# Substitutions in a minibinder against a Hymenobacter STAS/SEC14 domain-containing protein

The target was a STAS/SEC14 domain-containing protein from Hymenobacter.

Target sequence: MNHFSSPYLTIDYLAEPRILVGRWWRSVMPFELHRGYAALLNAAVSRRCRFWLVDLSTRAGGVDAADVQWMLSDFFPQLPARLKRPAYLAYLMAPHQLAGVLANPGIPALTYFDGRPYRIERFTTQADALEWLQHCRQQDARARRRKTAPQ

Starting binder: MTEEEEEEAEEDVREVRQIRKVLREIKASGDNSPEVQRRQDKLLEVYNRLWRALRKAQRKKEES

Backbone model:
């Protein structure tokens, strides 16, 4: 069931396995990026879904460092404020996109995000991305039960 | 984590850094031949395996 659909971004919620899916179909201008990620976050809040698959694999071109900078400065900080609990974002990339990210010094390594109230990981297969999200869900649920139960 | 697991993680970190260095050199060269693309794919395959192992080890360490 879609909350948002456009030529550049499709947002779907998969009830099984309860994952929000954002698929980016082409390179975008900054206003499209900002609007699309706002829609993703709105859908996540509406569904109370903290486990996202963000699929970049079918869009042409590499990851733009300026877009990453906007994400770091403006978008990612909204996640803890809006979701209240840790979010887990699995980025699905084509191999050439990942190679470009790893080769670009303007894009920080994922260790930059260590300790933040959200997790970001990159994958080149959907199976690996989904497996990671399921693991995160299990670990997150285990942590929740410890906090709410008399133990 | 055992000392052996920590040593493996340190070796994996070094290999990941080397893979990134080679990927930067390939990008700087401008070579987009099919042979270079196959090499990039192989490097990414190794990177993905090592990175996943490193992140799993980090989570295990943080949980202990």
């Amino acid at each position: 069931m879609n909350h948002f659909s456009s030529p550049y971004l499709t947002i779907d919620y998969l009830a099984e396995p309860r994952i929000l899916v954002g698929r980016w179909w082409r390179s975008v201008m900054p206003f499209e990026l900002h609007r699309g990620y706002a829609a993703l976050l709105n859908a996540a809040v509406s569904r109370r879904c903290r486990f996202w698959l963000v699929d970049l694999s079918t869009r042409a071109g590499g990851v733009d460092a300026a877009d990453v900078q906007w994400m770091l400065s403006d978008f990612f900080p909204q996640l803890p404020a809006r979701l209240k609990r840790p979010a887990y974002l699995a980025y699905l990339m084509a191999p050439h996109q990942l190679a470009g990210v790893l080769a670009n010094p303007g894009i920080p390594a994922l260790t930059y995000f260590d300790g933040r109230p959200y997790r970001i990981e990159r994958f080149t297969t959907q199976a690996d991305a989904l497996e990671w999200l399921q693991h995160c869900r299990q670990q997150d649920a285990r942590a929740r039960r410890r906090k709410t139960a008399p133990q | 984590m055992t000392e052996e697991e920590e040593e493996e993680a340190e070796e994996d970190v070094r290999e990941v850094r080397q893979i990134r260095k080679v990927l930067r050199e390939i990008k700087a060269s401008g070579d987009n031949s099919p042979e270079v693309q196959r090499r990039q794919d192989k490097l990414l395959e190794v990177y993905n395996r090592l990175w996943r192992a490193l992140r799993k080890a980090q989570r295990k360490k943080e949980e202990s």

All structures and binding outcomes described here were computed, not measured.

## Round 1: Y47N

Tyr47, on the binder's second helix, lay against Leu98 and Leu102 on a target helix. The predicted effect of Y47N on binding was strongly unfavorable. The variant could not be placed reliably on the target, probably because a short polar amide cannot cover two leucines as an aromatic ring does. The starting design remained the template, the best design so far.

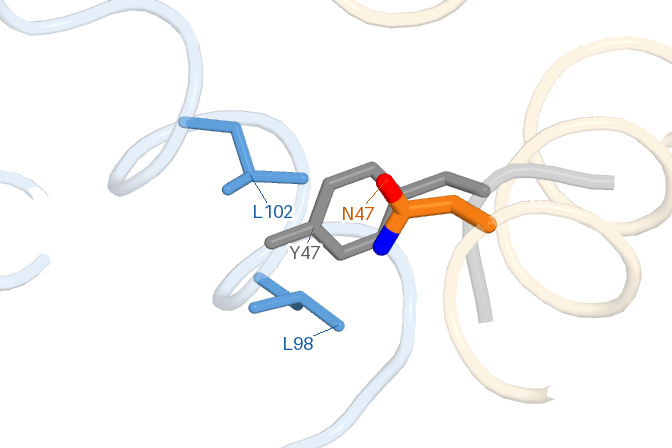
Y47N is shown near Leu98 and Leu102, with the old side chain in gray, the new one in orange and target residues in blue. Here and below, any dashes link polar atoms that lie close in one sampled model; the text counts only contacts that most of the models share.

## Round 2: Y47D and E63Q

Y47D replaced the same leucine-facing ring, while E63Q changed a residue near the binder's C-terminus that had no regular partner. The resulting binder was predicted to grip the target less firmly than the template, and its position was uncertain. Burying a carboxylate against leucines is costly, which made Asp47 the likelier cause, though it was not tested alone. Neither substitution was kept.

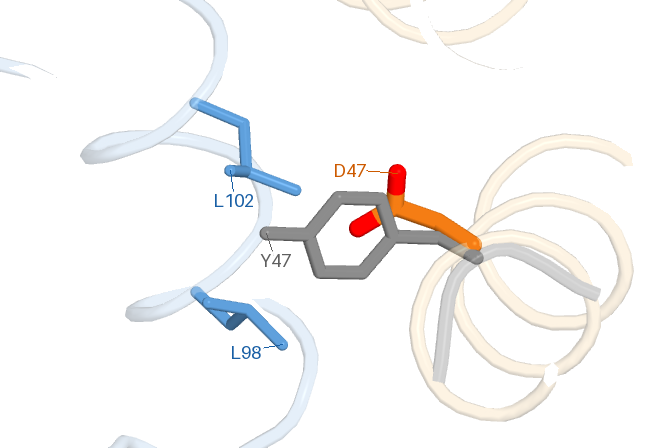
Y47D is shown near target Leu98 and Leu102, with the variant laid onto the template's pose.

## Round 3: R20H, Y47F and E63I

Arg20, on the binder's first helix, donated a hydrogen bond to the backbone of target Leu102. R20H was combined with Y47F at the leucine contact and E63I in the free tail. Together they heavily disfavored binding in the model, leaving no dependable arrangement of the complex. Phenylalanine preserves the ring, so I suspected histidine's shorter reach, but a role for the tyrosine hydroxyl or the tail could not be excluded. The template stood.

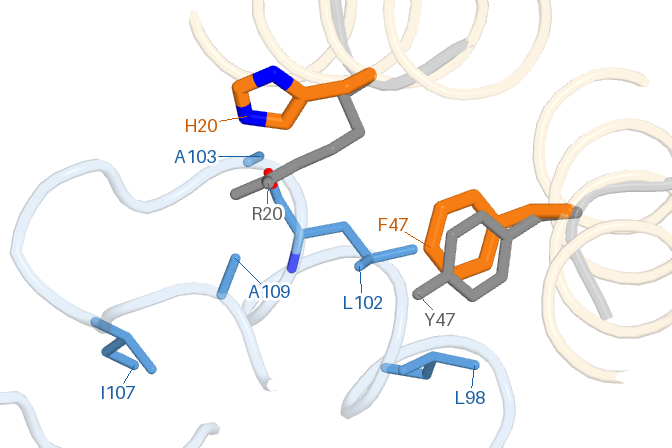
R20H and Y47F are shown near target Leu98, Leu102, Ala103, Ile107 and Ala109, with the variant laid onto the template's pose.

## Round 4: R20M and N48H

This round changed two hydrogen-bonding residues of the binder: Arg20, which reached the Leu102 backbone, and Asn48 on the second helix, which bonded to Thr124 in a target loop. With R20M and N48H present, predicted binding appeared diminished. Again the model found no trustworthy placement. Methionine has no side-chain donor, and histidine may have fitted poorly beside Thr124, but their effects could not be separated. Both were dropped.

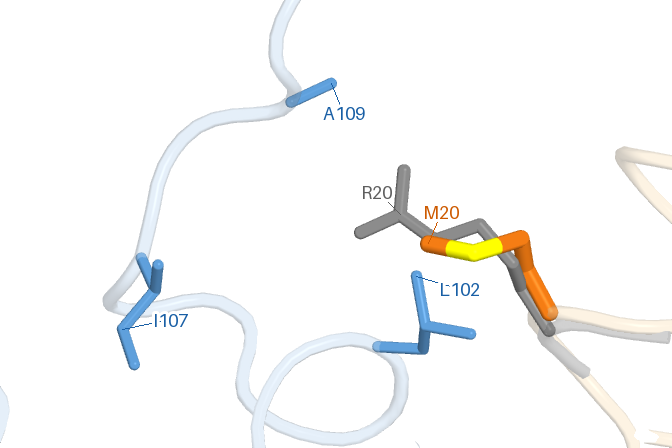
R20M is shown near target Leu102, Ile107 and Ala109, with the variant laid onto the template's pose.

## Round 5: W51M

Trp51, on the binder's second helix, rested on target Leu110 and hydrogen-bonded to Glu121. The computed effect of W51M was favorable, and the variant became the template.

Met51 only grazed those two residues, but contacts shifted elsewhere. Binder Arg55 gave up its salt bridge to Asp114 and met Phe123, while binder Glu62 formed a salt bridge with Arg119. A slimmer, flexible side chain may have let the helix settle better against the target's strands.

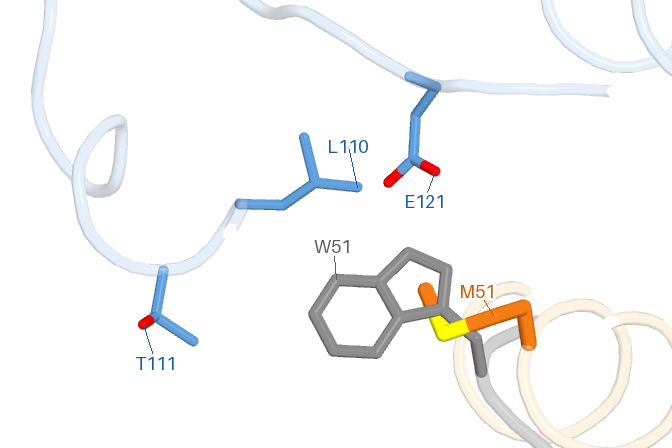
W51M is shown near target Leu110, Thr111 and Glu121.

## Round 6: R20W

In the new template, binder Arg20 bonded to the Leu102 backbone and also lay along Leu102 and Ala109. R20W yielded a binder expected to hold the target far less firmly, with no well-defined binding position. This single substitution showed that the site mattered in its own right. A rigid indole presumably could not reproduce arginine's combination of a slender stem and a far-reaching polar tip. Arg20 stayed.

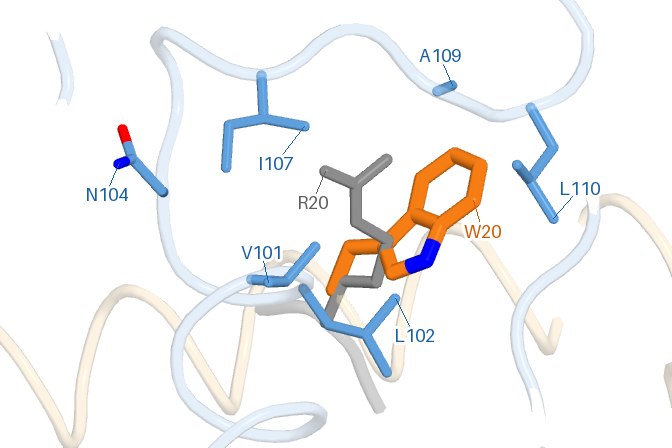
R20W is shown near target Val101, Leu102, Asn104, Ile107, Ala109 and Leu110.

## Round 7: R20K and Y47N

R20K and Y47N changed both binder residues that met Leu102 in the earlier rounds, the backbone-bonding arginine and the leucine-covering tyrosine. The pair was predicted to disfavor binding. The binder adopted another pose, in which neither new residue held a lasting contact. Keeping a positive charge at position 20 did not preserve the interface, although Y47N had already been damaging alone, so lysine could not be judged separately. The template was unchanged.

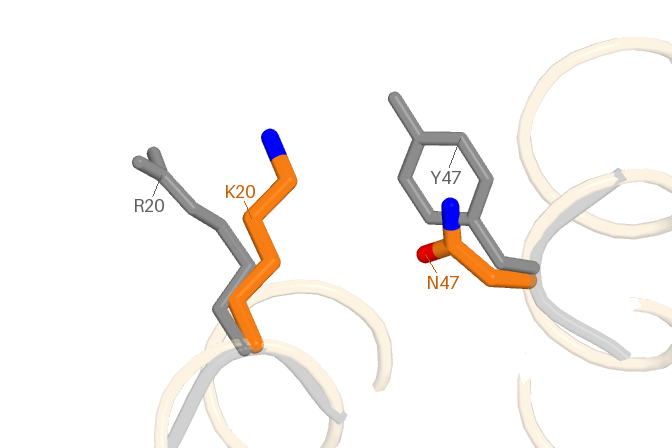
R20K and Y47N are shown with the old binder laid onto the new pose and no target residue close enough to draw.

## Round 8: A9V

Ala9, early in the binder's first helix, had no consistent contact with the target. In the presence of A9V, modelled binding appeared essentially unaffected. Valine found no partner either, so its extra nonpolar surface apparently went unused. The template kept alanine.

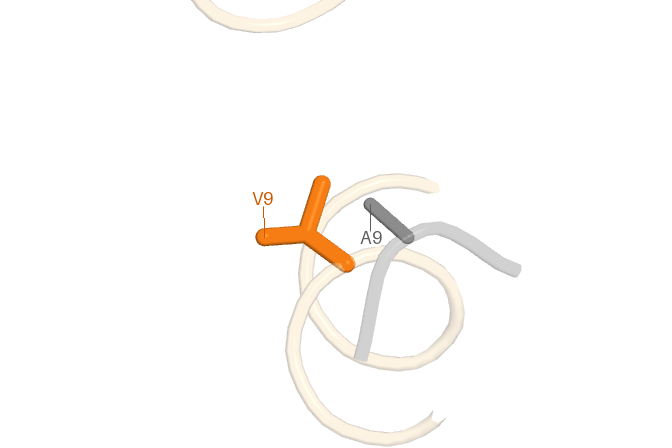
A9V is shown with no target residue close enough to draw.

## Round 9: R24A and D41M

Arg24, on the binder's first helix, leaned on target Ala103, whereas Asp41 on the second had no stable partner. R24A with D41M had a favorable predicted effect, and both entered the template.

Ala24 still touched Ala103, so that contact did not require a long charged side chain. Met41 now reached Pro95, extending the nonpolar coverage of the target helix. That was a plausible source of the gain, though the substitutions were only tested together.

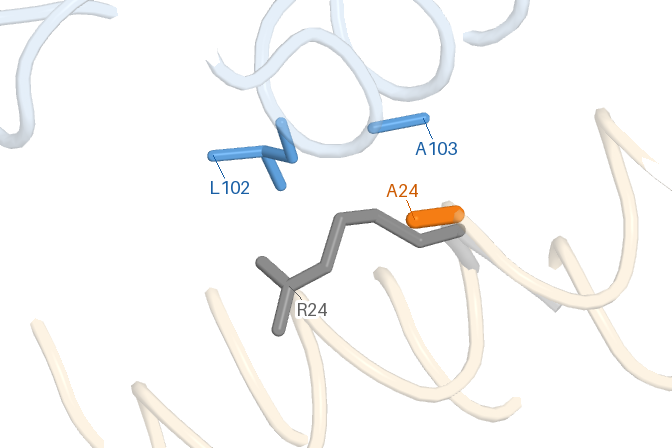
R24A is shown near target Leu102 and Ala103.

## Round 10: I19V, N48F and K61A

Of the three binder residues changed here, only Asn48 had a regular contact, its hydrogen bond to Thr124. Ile19 lay on the first helix and Lys61 near the end of the second. I19V, N48F and K61A gave a binder with a weaker computed grip than the template's. It sat in a different pose, with Val19 brushing Leu102 and both Phe48 and Ala61 unengaged. The contacts did not reveal which change had moved it, and the set was discarded.

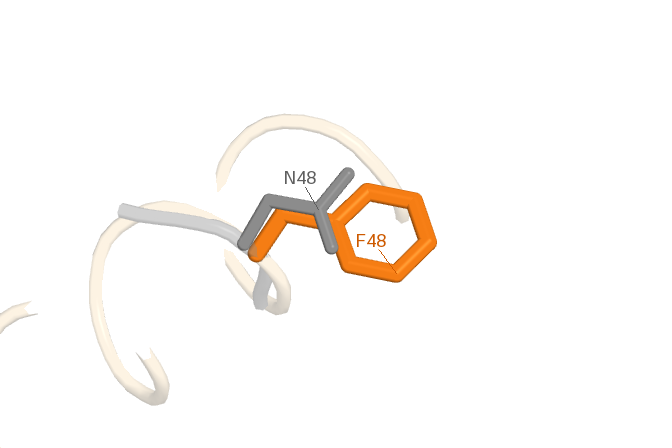
N48F is shown with the old binder laid onto the new pose and no target residue close enough to draw.

## Round 11: M41K and Y47L

Binder Met41 covered Pro95, and Tyr47 covered Leu98 and Leu102, all on the same target helix. M41K and Y47L together disfavored binding in the prediction. The pose changed, and neither replacement stayed in touch with the target. Lysine brought charge to a nonpolar contact and leucine offered less reach than tyrosine, so either could have loosened the fit. Neither was retained.

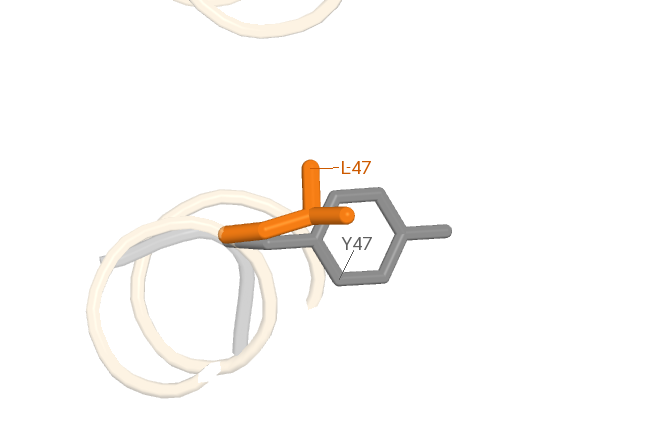
Y47L is shown with the old binder laid onto the new pose and no target residue close enough to draw.

## Round 12: E5D, Q40I and K42E

Gln40, on the binder's second helix, made only glancing contact with target Ala99, while Glu5 and Lys42 had no steady partners. With E5D, Q40I and K42E, predicted binding appeared enhanced, and all three were carried forward. Ile40 touched Ala99 just as lightly, and Asp5 and Glu42 remained free. The contacts therefore did not explain the improvement.

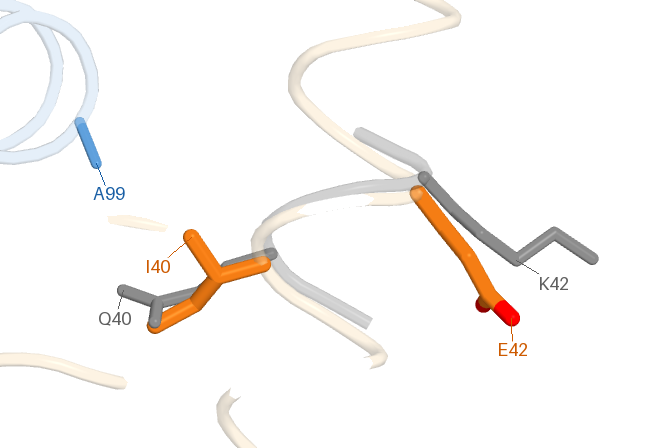
Q40I and K42E are shown with target Ala99.

## Round 13: E62R

Glu62, near the binder's C-terminus, formed a salt bridge with Arg119 on a target strand. E62R had no appreciable effect on computed binding. It put two positive charges close together, but neighboring binder Glu63 gained a salt bridge to target Arg142. The helix end may simply have traded one ion pair for another. The template retained Glu62.

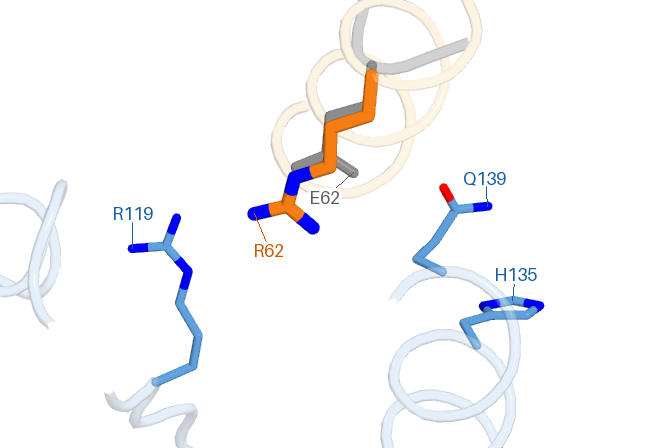
E62R is shown near target Arg119, His135 and Gln139.

## Round 14: E8Q and E10R

Glu8 and Glu10 sat on the binder's first helix without persistent target contacts. E8Q and E10R yielded a binder predicted to grip about as firmly as the template. Neither new side chain engaged the target, suggesting that charge at these sites mattered little. They were not adopted.

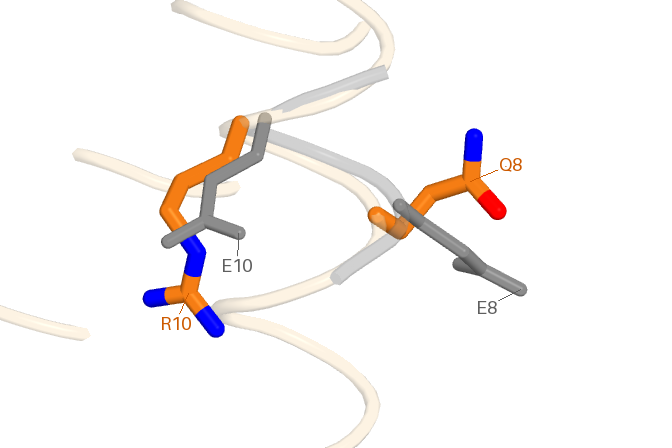
E8Q and E10R are shown with no target residue close enough to draw.

## Round 15: I19V and N48F

Binder Ile19 still lacked a regular partner, and Asn48 still bonded to Thr124. I19V and N48F, this time with Lys61 left in place, favored binding in the model and formed the new template.

Val19 remained free, but Phe48 nestled against Leu98, Phe123 and Thr124. Binder Arg20 gained a hydrogen bond to the Asn104 backbone, Met51 settled onto Leu110, and Leu54 met Tyr112. Binder Arg52 lost its salt bridge to Asp128, and Arg55 left Phe123.

The ring probably filled a nonpolar space that asparagine had underused, though Val19 may have contributed. The contrast with round 10 could reflect either keeping Lys61 or the substitutions acquired in round 12.

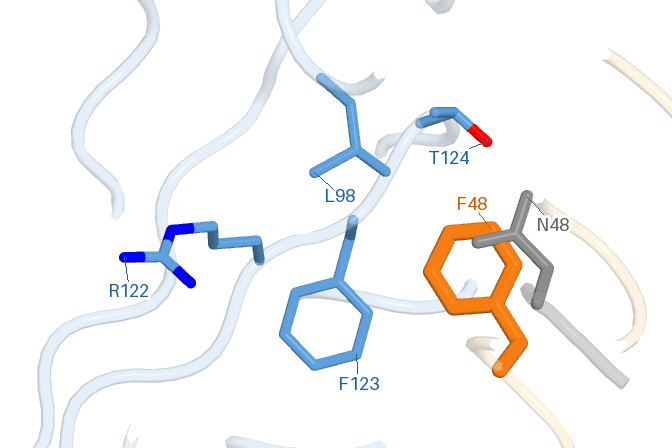
N48F is shown near target Leu98, Arg122, Phe123 and Thr124.

## Round 16: A24I, L44K and E63R

Binder Ala24 touched Ala103, Leu44 sat among Pro95, Leu98 and Ala99, and Glu63 skimmed Gln139 and Arg146. In the presence of A24I, L44K and E63R, predicted binding appeared sharply diminished, and no credible pose emerged. A charged lysine in the middle of the nonpolar patch was the likeliest cause, although crowding by Ile24 or repulsion between Arg63 and target Arg146 could have added to it. The template stood.

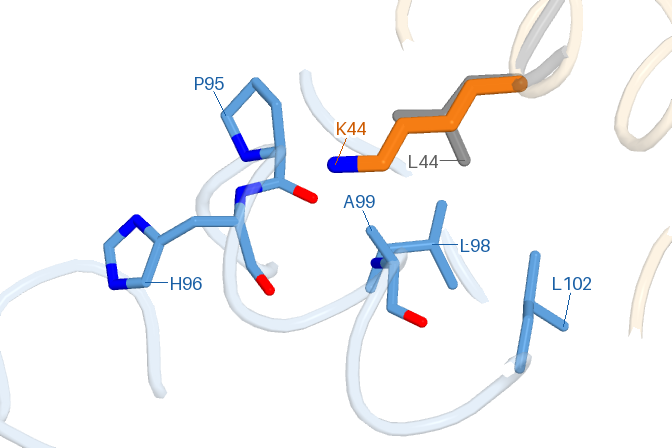
L44K is shown near target Pro95, His96, Leu98, Ala99 and Leu102, with the variant laid onto the template's pose.

## The best design and what the predictions favor

The round 15 design was the best overall, with a confidently modelled interface and far better predicted binding than the start. It carried E5D, I19V, R24A, Q40I, D41M, K42E, N48F and W51M.

Final binder: MTEEDEEEAEEDVREVRQVRKVLAEIKASGDNSPEVQRRIMELLEVYFRLMRALRKAQRKKEES

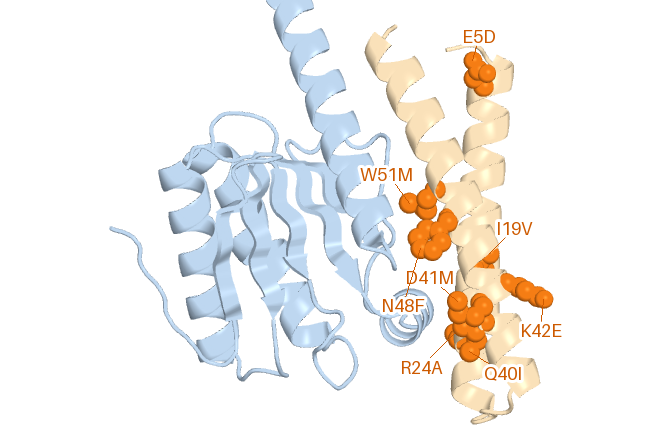
The final complex is shown with the target in pale blue, the binder in pale orange and side chains that differ from the start as orange spheres.

The predictions favor nonpolar coverage of the target helix from Pro95 to Ala103, supplied by binder Leu23, Ala24, Met41, Leu44 and Tyr47. Next to it, they favor arginine at position 20, which in the final model bonded to the backbone of Leu102, Asn104 and Ile107. Every variant that replaced Arg20 or Tyr47 fared worse, even when the replacement was conservative, though most carried other changes too.

Further along, the models favor flexible methionine over tryptophan at position 51, beside target Leu110 and Tyr112. In the final background they also favor phenylalanine at 48, between Leu98 and Phe123. Binder Leu54, Arg55 and Gln58 covered Tyr112, while Ala9, Gln58 and Lys61 met Phe113. Polar contacts completed the edge, with binder Arg55 paired to Glu121, Arg59 to His135 and Glu62 to Arg119, although that last pair proved replaceable.

The predictions argue against charge at positions 41, 44 and 47, a small polar residue at 47, and a bulky ring at 20. Changing the charge at positions 8, 10 and 62 offered no predicted gain.